Editing a minibinder against a Bursaphelenchus peptidase S8 pro-domain

The target, from a Bursaphelenchus protein containing a peptidase S8 pro-domain: MADQVTLKLKEADDNKAKEVAELYGFEVKGESFMESHYFLHYSNPSLTVEQKQTQLEQLNSDPFVHWAKSTSPKSV

The starting binder, 82 residues long: DEEDEIIDALIEALLKAGTKEEIEDMIMDFMLERDLYAFRKLMYKIRRLLRNGEDPDKLEEILKFVEKIYKAFAKFEKEFNQ

Predicted complex (target, then binder):
């Protein structure tokens, strides 16, 4: 559930998406579903919530990343 | 209903959006905040507006994005959330 992240890069680049994901502890799942957009999973599902949030924040700090957000079903 | 009002407001905002990226971002935000059922309601409402002949070129473009995103998330959920 909270193991899914949606990634948008600043430009479409499948190889860069894989490199950036791996660098910050994620794995790209499937193909780009929309230009510059990718689905990711945490490579290590055993991380604590705090560790997962830290990794997501680190991913968002990358210069090639436009944004990355948890794919949680709802925020309520 | 509150969700219907949110969806109506979203459709109005999508029709006013000036760029493809604005449209994509608004649809993505809705999907990430809601769920696939809310997304189906959105598609239903857009299809109704098209049937009534309102702004057909813009709404068809919007529907294509909504359907693409819906299919991607439904496929992803099925493949990785079994």
């Amino acid at each position: 559930m909270a193991d899914q992240v949606t990634l948008k890069l600043k430009e479409a680049d499948d190889n860069k998406a894989k490199e950036v994901a791996e660098l910050y502890g994620f794995e790209v799942k499937g193909e780009s579903f929309m230009e510059s957009h990718y689905f990711l999973h945490y490579s290590n599902p055993s991380l604590t919530v705090e560790q997962k949030q830290t990794q997501l924040e680190q991913l968002n700090s990358d210069p090639f990343v436009h944004w990355a957000k948890s794919t949680s079903p709802k925020s309520v | 209903d509150e969700e219907d009002e949110i969806i109506d407001a979203l459709i109005e905002a999508l029709l006013k959006a000036g760029t493809k990226e604005e449209i994509e971002d608004m649809i993505m935000d809705f999907m990430l905040e809601r769920d696939l059922y809310a997304f189906r309601k959105l598609m239903y409402k857009i299809r109704r507006l098209l049937r009534n002949g309102e702004d057909p070129d813009k709404l068809e473009e919007i529907l294509k994005f909504v359907e693409k995103i819906y299919k991607a998330f439904a496929k992803f959920e099925k493949e990785f959330n079994q």

The site was a face of the target's strands plus the neighboring loops. It offered aromatic and greasy side chains (Phe33, Met34, Phe39, Trp67), histidines (His37, His41) and positive charges (Lys8, Lys29, Lys69). The starting binder covered it with helices 2 and 4. All structures and binding outcomes here came from computer prediction, and none was measured in an experiment.

Round 1. The edits were E24D/E33R/F73W. The binder's Glu24 had rested on the target's Met34, Glu33 had no stable partner, and Phe73 sat against the target's Phe33, Phe39 and Thr71. Introducing these edits was predicted to lower binding. The variant could not be placed on the target with confidence, so there were no new contacts to read. Tryptophan may have been too bulky at 73, but the shorter acid and the charge reversal were also suspects.

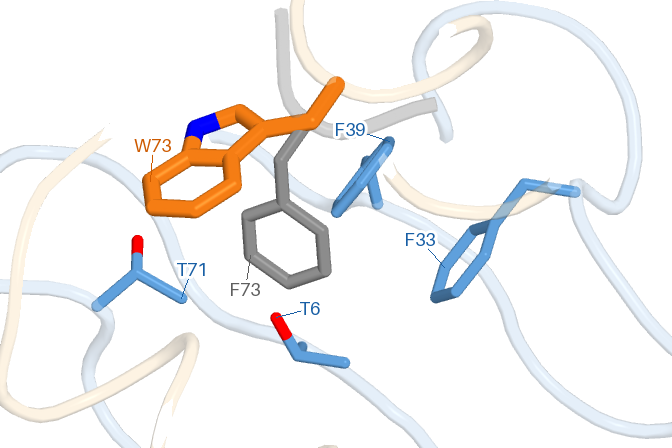
F73W beside the target's Thr6, Phe33, Phe39 and Thr71, with the old side chain gray, the new one orange and target residues blue. Dashes in these pictures mark polar contacts in a single prediction; the description keeps to bonds found in a majority of the models.

Round 2. Next came E24M/L32Y/D35N. Glu24 lay on the target's Met34, Leu32 on its Trp67, Lys69 and Thr71, and Asp35 grazed its Pro73 and Lys74. Judged against the starting design, the variant's predicted hold was looser. Again no reliable binding arrangement emerged. Removing two acids near a lysine-rich surface could have hurt, as could fitting a tyrosine into a leucine's space.

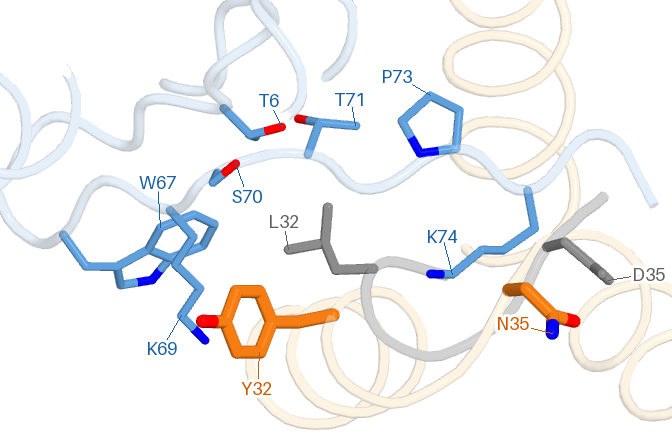
L32Y/D35N with the target's Trp67, Lys69, Thr71, Pro73 and Lys74.

Round 3. F65I was tried alone, at a helix 4 position where phenylalanine had made no lasting contact with the target. Predicted binding went up, and this became the best design so far. Ile65 brushed the target's Met34, while the binder's Phe80 came off the target's His41. The gain belonged to this edit, though so light a contact hardly explained it. Perhaps the smaller side chain let the helices settle better around Met34.

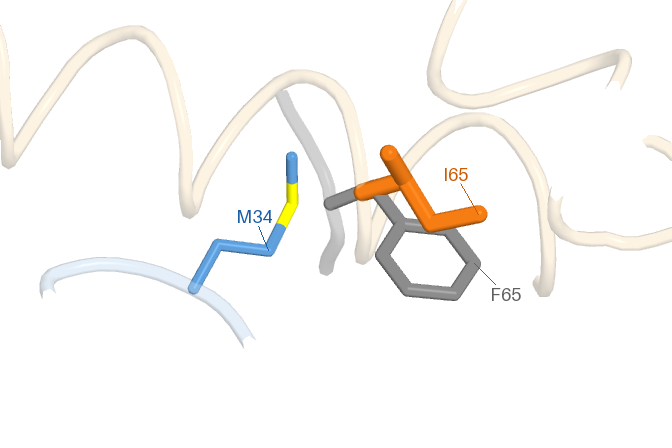
F65I next to the target's Met34.

Round 4. This round combined D25P/M31I/R40V. Asp25 had a salt bridge to the target's Lys8 and a hydrogen bond to its Trp67, while Met31 and Arg40 only skimmed its Pro73 and Val76, respectively. The combination appeared unfavorable to predicted binding. None of the new residues kept hold of the target. The binder's Glu21 also lost its salt bridge to Lys8, and its Lys68 left the target's Met34. Proline was a likely culprit, since it removes the charge and disrupts a helix.

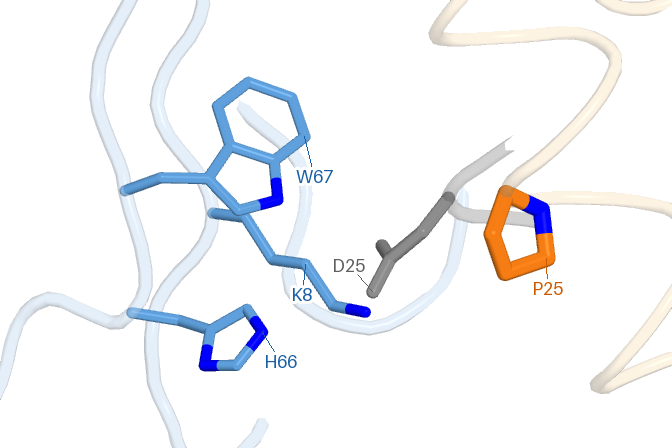
D25P with the target's Lys8, His66 and Trp67.

Round 5. The edits were D25F/D35E/F73W. Asp25 held the target's Lys8 and Trp67, Asp35 leaned on its Lys74, and Phe73 touched its Phe33, Phe39, Thr71 and Pro73. So here's the deal: this variant was predicted to bind far worse. Its position on the target was too uncertain to interpret. Phenylalanine cannot replace an acid's polar bonds, and a larger ring at 73 plausibly added crowding.

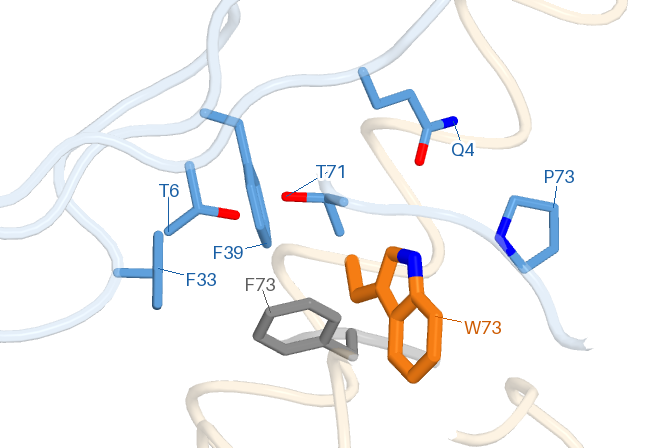
F73W among the target's Phe33, Phe39, Thr71 and Pro73.

Round 6. L32F/F73I/E77N changed Leu32, which lay across the target's Trp67, Lys69 and Thr71; Phe73, which met its Phe33, Phe39, Thr71 and Pro73; and Glu77, which touched its Ser75. These edits were expected to lower binding. Phe32 kept leucine's partners and added the target's Thr6, but Ile73 only grazed Phe39 and Asn77 only grazed Pro73. The binder's Met31 and Phe80 picked up the target's Thr71 and His41, respectively. Those additions probably could not make up for the lost aromatic packing at 73.

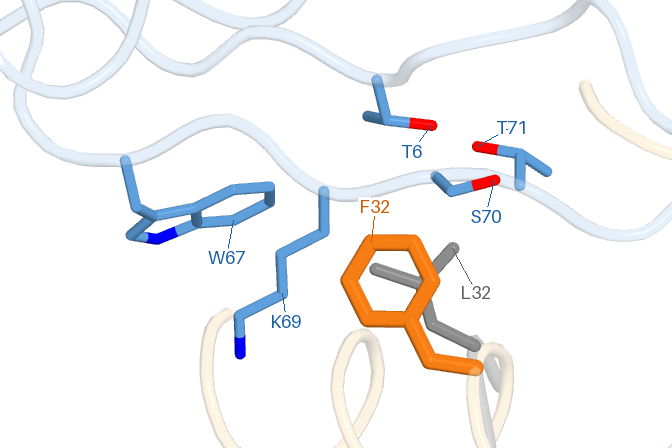
L32F with the target's Thr6, Trp67, Lys69 and Thr71.

Round 7. In E24K/M28F/D35E, the old Glu24 touched the target's Met34 and Asp35 its Lys74, while Met28 nestled among its Phe33, Met34, His37 and Trp67. Against the best design so far, the modelled hold was far looser. No trustworthy complex came out. A rigid ring may not have fitted where flexible methionine did, and a lysine at 24 may have been repelled by the target's Lys8.

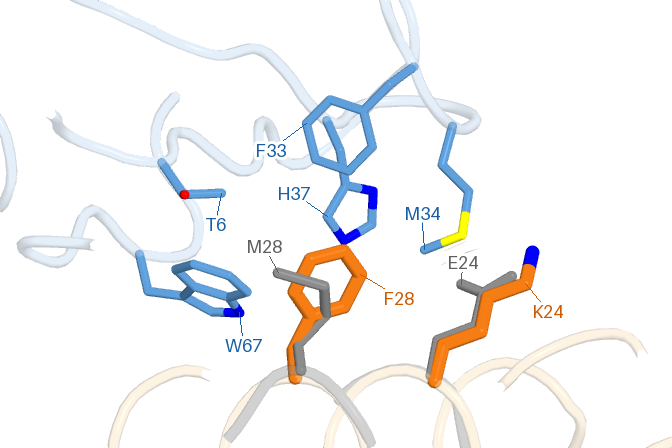
M28F/E24K with the target's Phe33, Met34, His37 and Trp67.

Round 8. K20R/E21S altered neighbors on helix 2. Lys20 had no regular partner, and Glu21 lay against the target's Lys8 and formed a salt bridge with it. Predicted binding rose, and both edits were kept. Arg20 stayed clear of the target, while Ser21 hydrogen-bonded to Lys8, including through the backbone. The binder's Glu24 took up a salt bridge to Lys8 and reached the target's His37, and Asp25 gained a hydrogen bond to its His66, although Met28 slipped off its Met34. A small serine may have allowed a tighter polar network, but neither edit was tested alone.

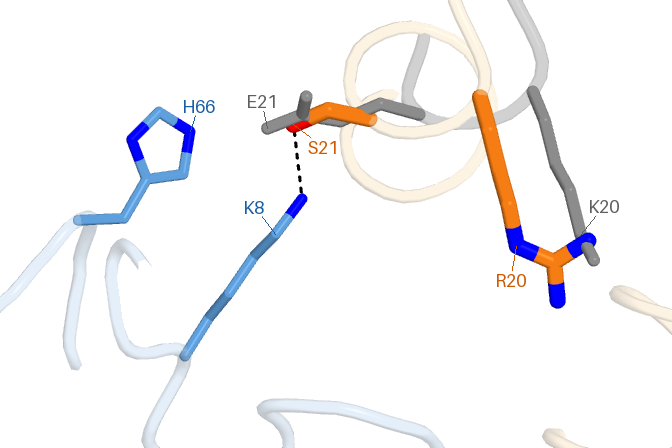
E21S/K20R with the target's Lys8 and His66.

Round 9. Then came I6A/E77Y/F80Y. Ile6, on helix 1, was out of contact, Glu77 brushed the target's Lys74, and Phe80 rested on its Pro73. The set appeared favorable to predicted binding and was carried forward. Tyr77 now lay against Pro73, Tyr80 lightly met the target's Gln4 and Lys29, and Ala6 remained uninvolved. The binder's Leu32 lost a backbone hydrogen bond to Lys74. Aromatic rings often sit well on proline, so Tyr77 was a plausible contributor, though the credit could not be divided.

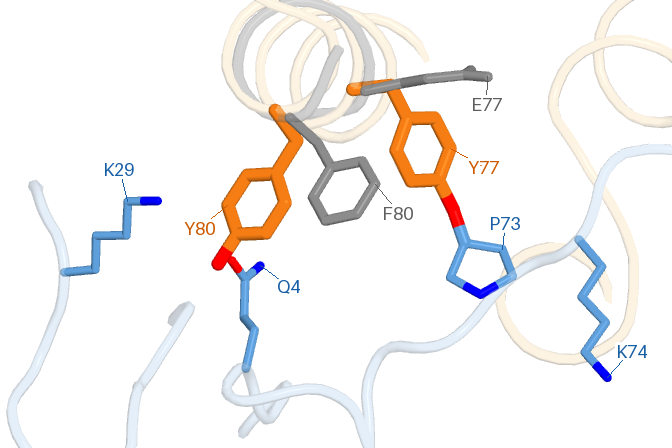
E77Y/F80Y with the target's Gln4, Lys29, Pro73 and Lys74.

Round 10. The edits were D29T/I69V/F73M. Asp29 formed a salt bridge with the target's Lys69, the binder's Ile69 touched its Met34, and Phe73 sat on its Phe33 and Phe39. The upshot was weaker predicted binding. Thr29 offered Lys69 only a hydrogen bond, Val69 stayed on Met34, and Met73 touched Phe39 and Thr71 but not Phe33. The binder's Met28 traded the target's Thr6 for Met34. Giving up a charge pair and an aromatic contact probably cost more than the substitutes returned.

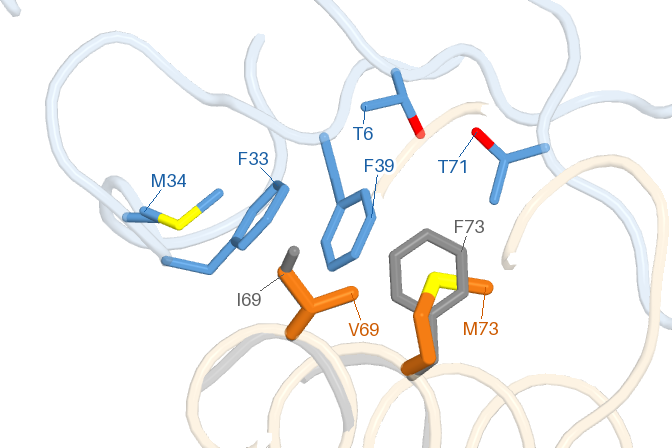
F73M/I69V with the target's Phe33, Met34, Phe39 and Thr71.

Round 11. M28A/D35G/F76Y replaced Met28, which touched the target's Thr6, Phe33, His37 and Trp67; Asp35, which skimmed its Lys74 and Val76; and Phe76, which rested on its Gln4. Introducing them was predicted to lower binding sharply. Ala28 reached only Trp67, and Gly35 still grazed Lys74. Tyr76 lay against the target's Gln4, Phe39 and His41, hydrogen-bonding to Gln4 and His41. However, the binder's Ser21 lost its backbone bond to the target's Lys8, and Glu24 lost its salt bridge there. A hollow left at 28 was the likeliest cause.

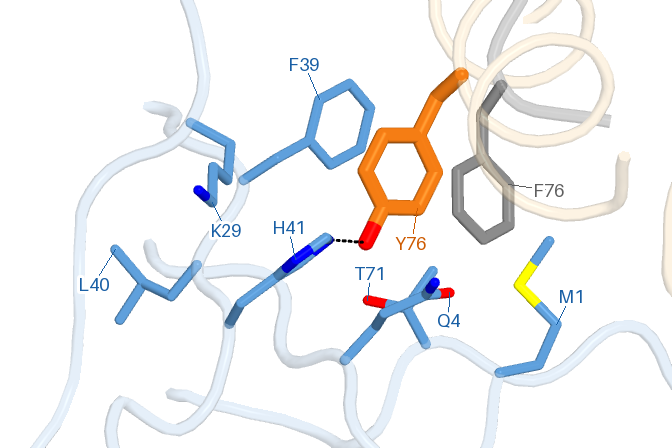
F76Y with the target's Gln4, Lys29, Phe39 and His41.

Round 12. This round tried D25A/D35E/I65L. Asp25 bonded to the target's Lys8, His66 and Trp67, Asp35 brushed its Lys74 and Val76, and Ile65 sat on its Met34. The computed hold was much looser than that of the best design so far. Ala25 lost its partners, Glu35 leaned on Lys74, and Leu65 only grazed Met34. The binder's Ser21 and Glu24 also lost their bonds to Lys8, suggesting that Asp25 supported the whole polar cluster.

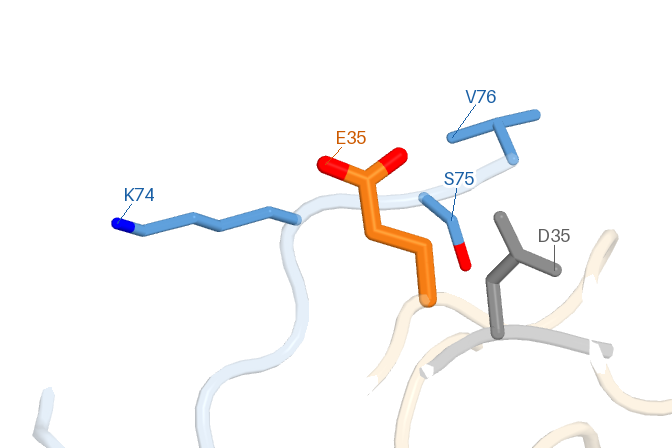
D35E with the target's Lys74, Ser75 and Val76.

Round 13. In M31G/F73Y/F76Y, the old Met31 had no consistent target contact, Phe73 met the target's Phe33 and Phe39, and Phe76 its Gln4. Predicted binding went far down. Tyr76 touched Gln4, Phe39 and His41 and hydrogen-bonded to His41, but Tyr73 kept only Phe39 and Gly31 touched nothing. The binder's Met28 left the target's His37, and Leu32 left its Trp67. Glycine within helix 2 may have loosened that helix, and the added hydroxyl at 73 may have disturbed the packing.

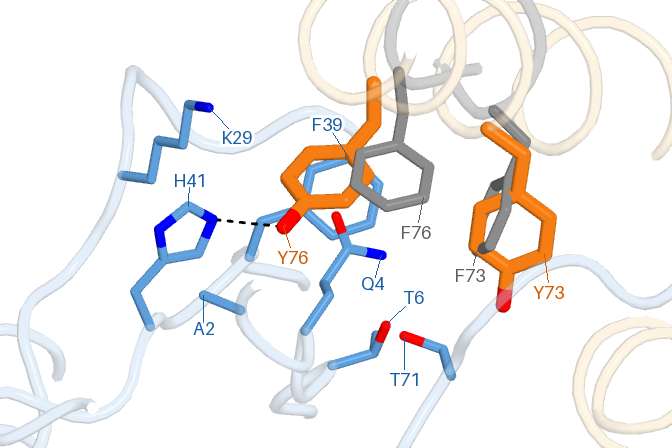
F76Y/F73Y with the target's Gln4, Thr6, Phe39 and His41.

Round 14. F30A stood alone, on a helix 2 residue with no persistent target contact. It appeared unfavorable to predicted binding. Ala30 did not reach the target either, yet the binder's Leu32 came away from the target's Trp67. Phe30 probably supported the binder's own fold and so helped position the residues that did make contact.

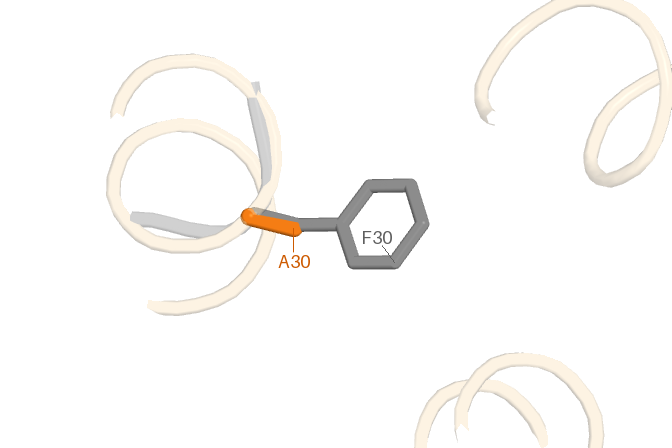
F30A, with no target residue close enough to be drawn.

Round 15. L32V/I65A shrank Leu32, which covered the target's Trp67, Lys69 and Thr71, and Ile65, which touched its Met34. Here's the deal with this pair: it was predicted to bind much worse. Val32 lost Thr71 and Ala65 lost Met34. Although the binder's Met28 gained Met34, its Ser21 and Glu24 lost their bonds to the target's Lys8. The shorter side chains probably left gaps that shifted the binder.

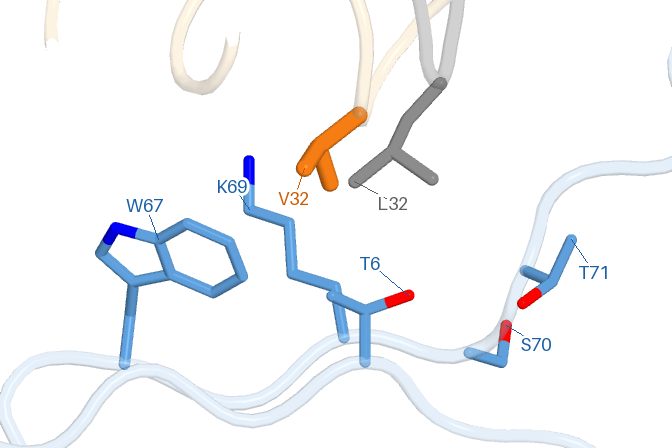
L32V with the target's Trp67, Lys69 and Thr71.

Round 16. The edits were D25S/R34E/K68W. Asp25 held the target's Lys8, His66 and Trp67, Arg34 skimmed its Pro73 and Lys74, and Lys68 lay on its Met34. They were expected to lower binding greatly. The variant had no dependable placement on the target. Serine cannot supply Asp25's charge, though a bulky tryptophan beside Met34 or the charge reversal could also have contributed.

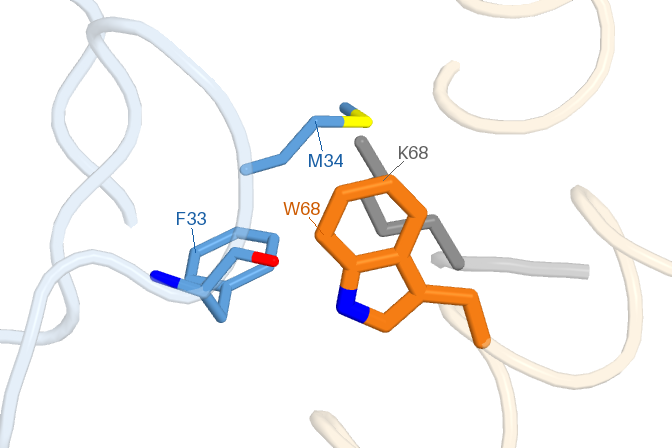
K68W with the target's Phe33 and Met34.

Round 17. Next was I23L/D35G/F76Y. Ile23 had no lasting target contact, Asp35 grazed the target's Lys74 and Val76, and Phe76 touched its Gln4. The predicted hold was firmer, making this the best design so far. Tyr76 lay on Gln4 and Phe39 and hydrogen-bonded to the target's His41, while Leu23 and Gly35 had no stable partners. The binder's Tyr80 also reached His41, and Leu32 gained the target's Thr6 and a backbone hydrogen bond to its Ser72. The new hydroxyl and a more flexible loop may both have helped. Round 11 had shared D35G/F76Y, which pointed to M28A as its main problem, although I23L differed too.

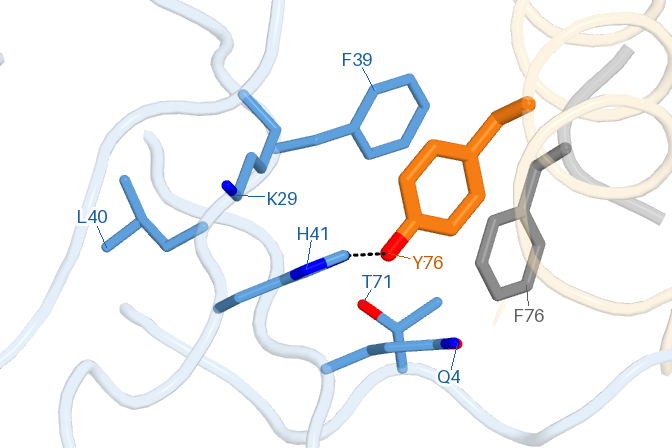
F76Y with the target's Gln4, Lys29, Phe39 and His41.

Round 18. E24L/D25G/R34Y changed Glu24 and Asp25, both salt-bridged to the target's Lys8, and Arg34, by now out of contact. Glu24 also touched the target's Met34 and His37, and Asp25 bonded to its His66 and Trp67. Predicted binding fell steeply. Leu24 kept only Met34, Gly25 kept nothing, and Tyr34 brushed the target's Lys74 and Ser75. The binder's Ser21 lost its hydrogen bond to Lys8, and Leu32 left the target's Thr6 and Thr71. Stripping both acids from around Lys8 was the most likely reason.

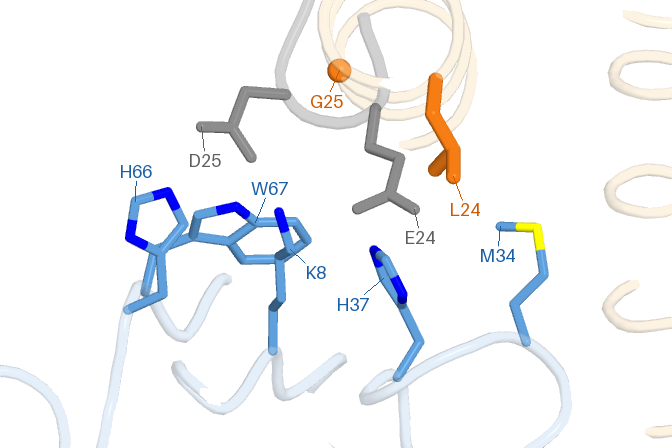
E24L/D25G with the target's Lys8, Met34, His37, His66 and Trp67.

Round 19. The edits were R20K/E24Q/F73Y. Arg20 grazed the target's Met34, Glu24 engaged its Lys8, Met34 and His37, and Phe73 sat on its Phe33 and Phe39. The set appeared unfavorable to predicted binding. Lys20 fell out of contact and Gln24 retained only Met34. Tyr73 kept both rings and hydrogen-bonded to the target's Thr6, but the binder's Tyr77 lost a hydrogen bond to the backbone of the target's Ser72. Glutamine has glutamate's shape without its charge, so the missing salt bridge was a reasonable suspect.

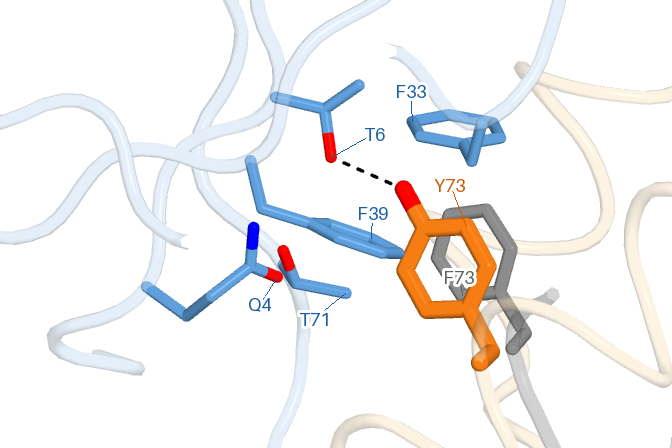
F73Y with the target's Thr6, Phe33 and Phe39.

The best design overall came from round 17 and carried I6A/K20R/E21S/I23L/D35G/F65I/F76Y/E77Y/F80Y. It was predicted to bind far better than the starting design, with a confidently modelled interface.

Its sequence: DEEDEAIDALIEALLKAGTRSELEDMIMDFMLERGLYAFRKLMYKIRRLLRNGEDPDKLEEILKIVEKIYKAFAKYYKEYNQ

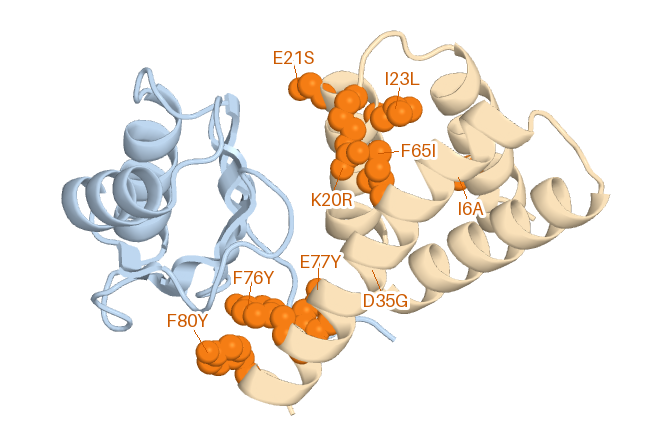
The whole final complex, with the target pale blue, the binder pale orange and the side chains that differ from the start as orange spheres.

So what did this target want? Most edits came in groups, so these preferences are largely inferences. On helix 2, the predictions favored a polar cluster around the target's Lys8: a small hydrogen-bonding Ser21, an acidic Glu24, and Asp25, which also reached the target's His66 and Trp67. They favored another acid, Asp29, opposite the target's Lys69. Alongside these, flexible Met28 and medium-sized Leu32 covered the greasy surface around the target's Trp67.

On helix 4, the predictions favored Ile65, Ile69 and the long side chain of Lys68 around the target's Met34, with Ala72 and Phe73 against its Phe33 and Phe39. Tyrosines suited the end of that helix, with Tyr76 and Tyr80 at the target's His41 and Tyr77 at its Ser72 and Lys74.

Every variant that replaced the binder's Glu24, Asp25, Met28, Leu32 or Phe73 was predicted to bind worse, even when it made new contacts. The predictions therefore argue against removing those acids or resizing those hydrophobic side chains. They also argue against proline or glycine within helix 2, and against trimming a residue like Phe30 merely because it does not touch the target.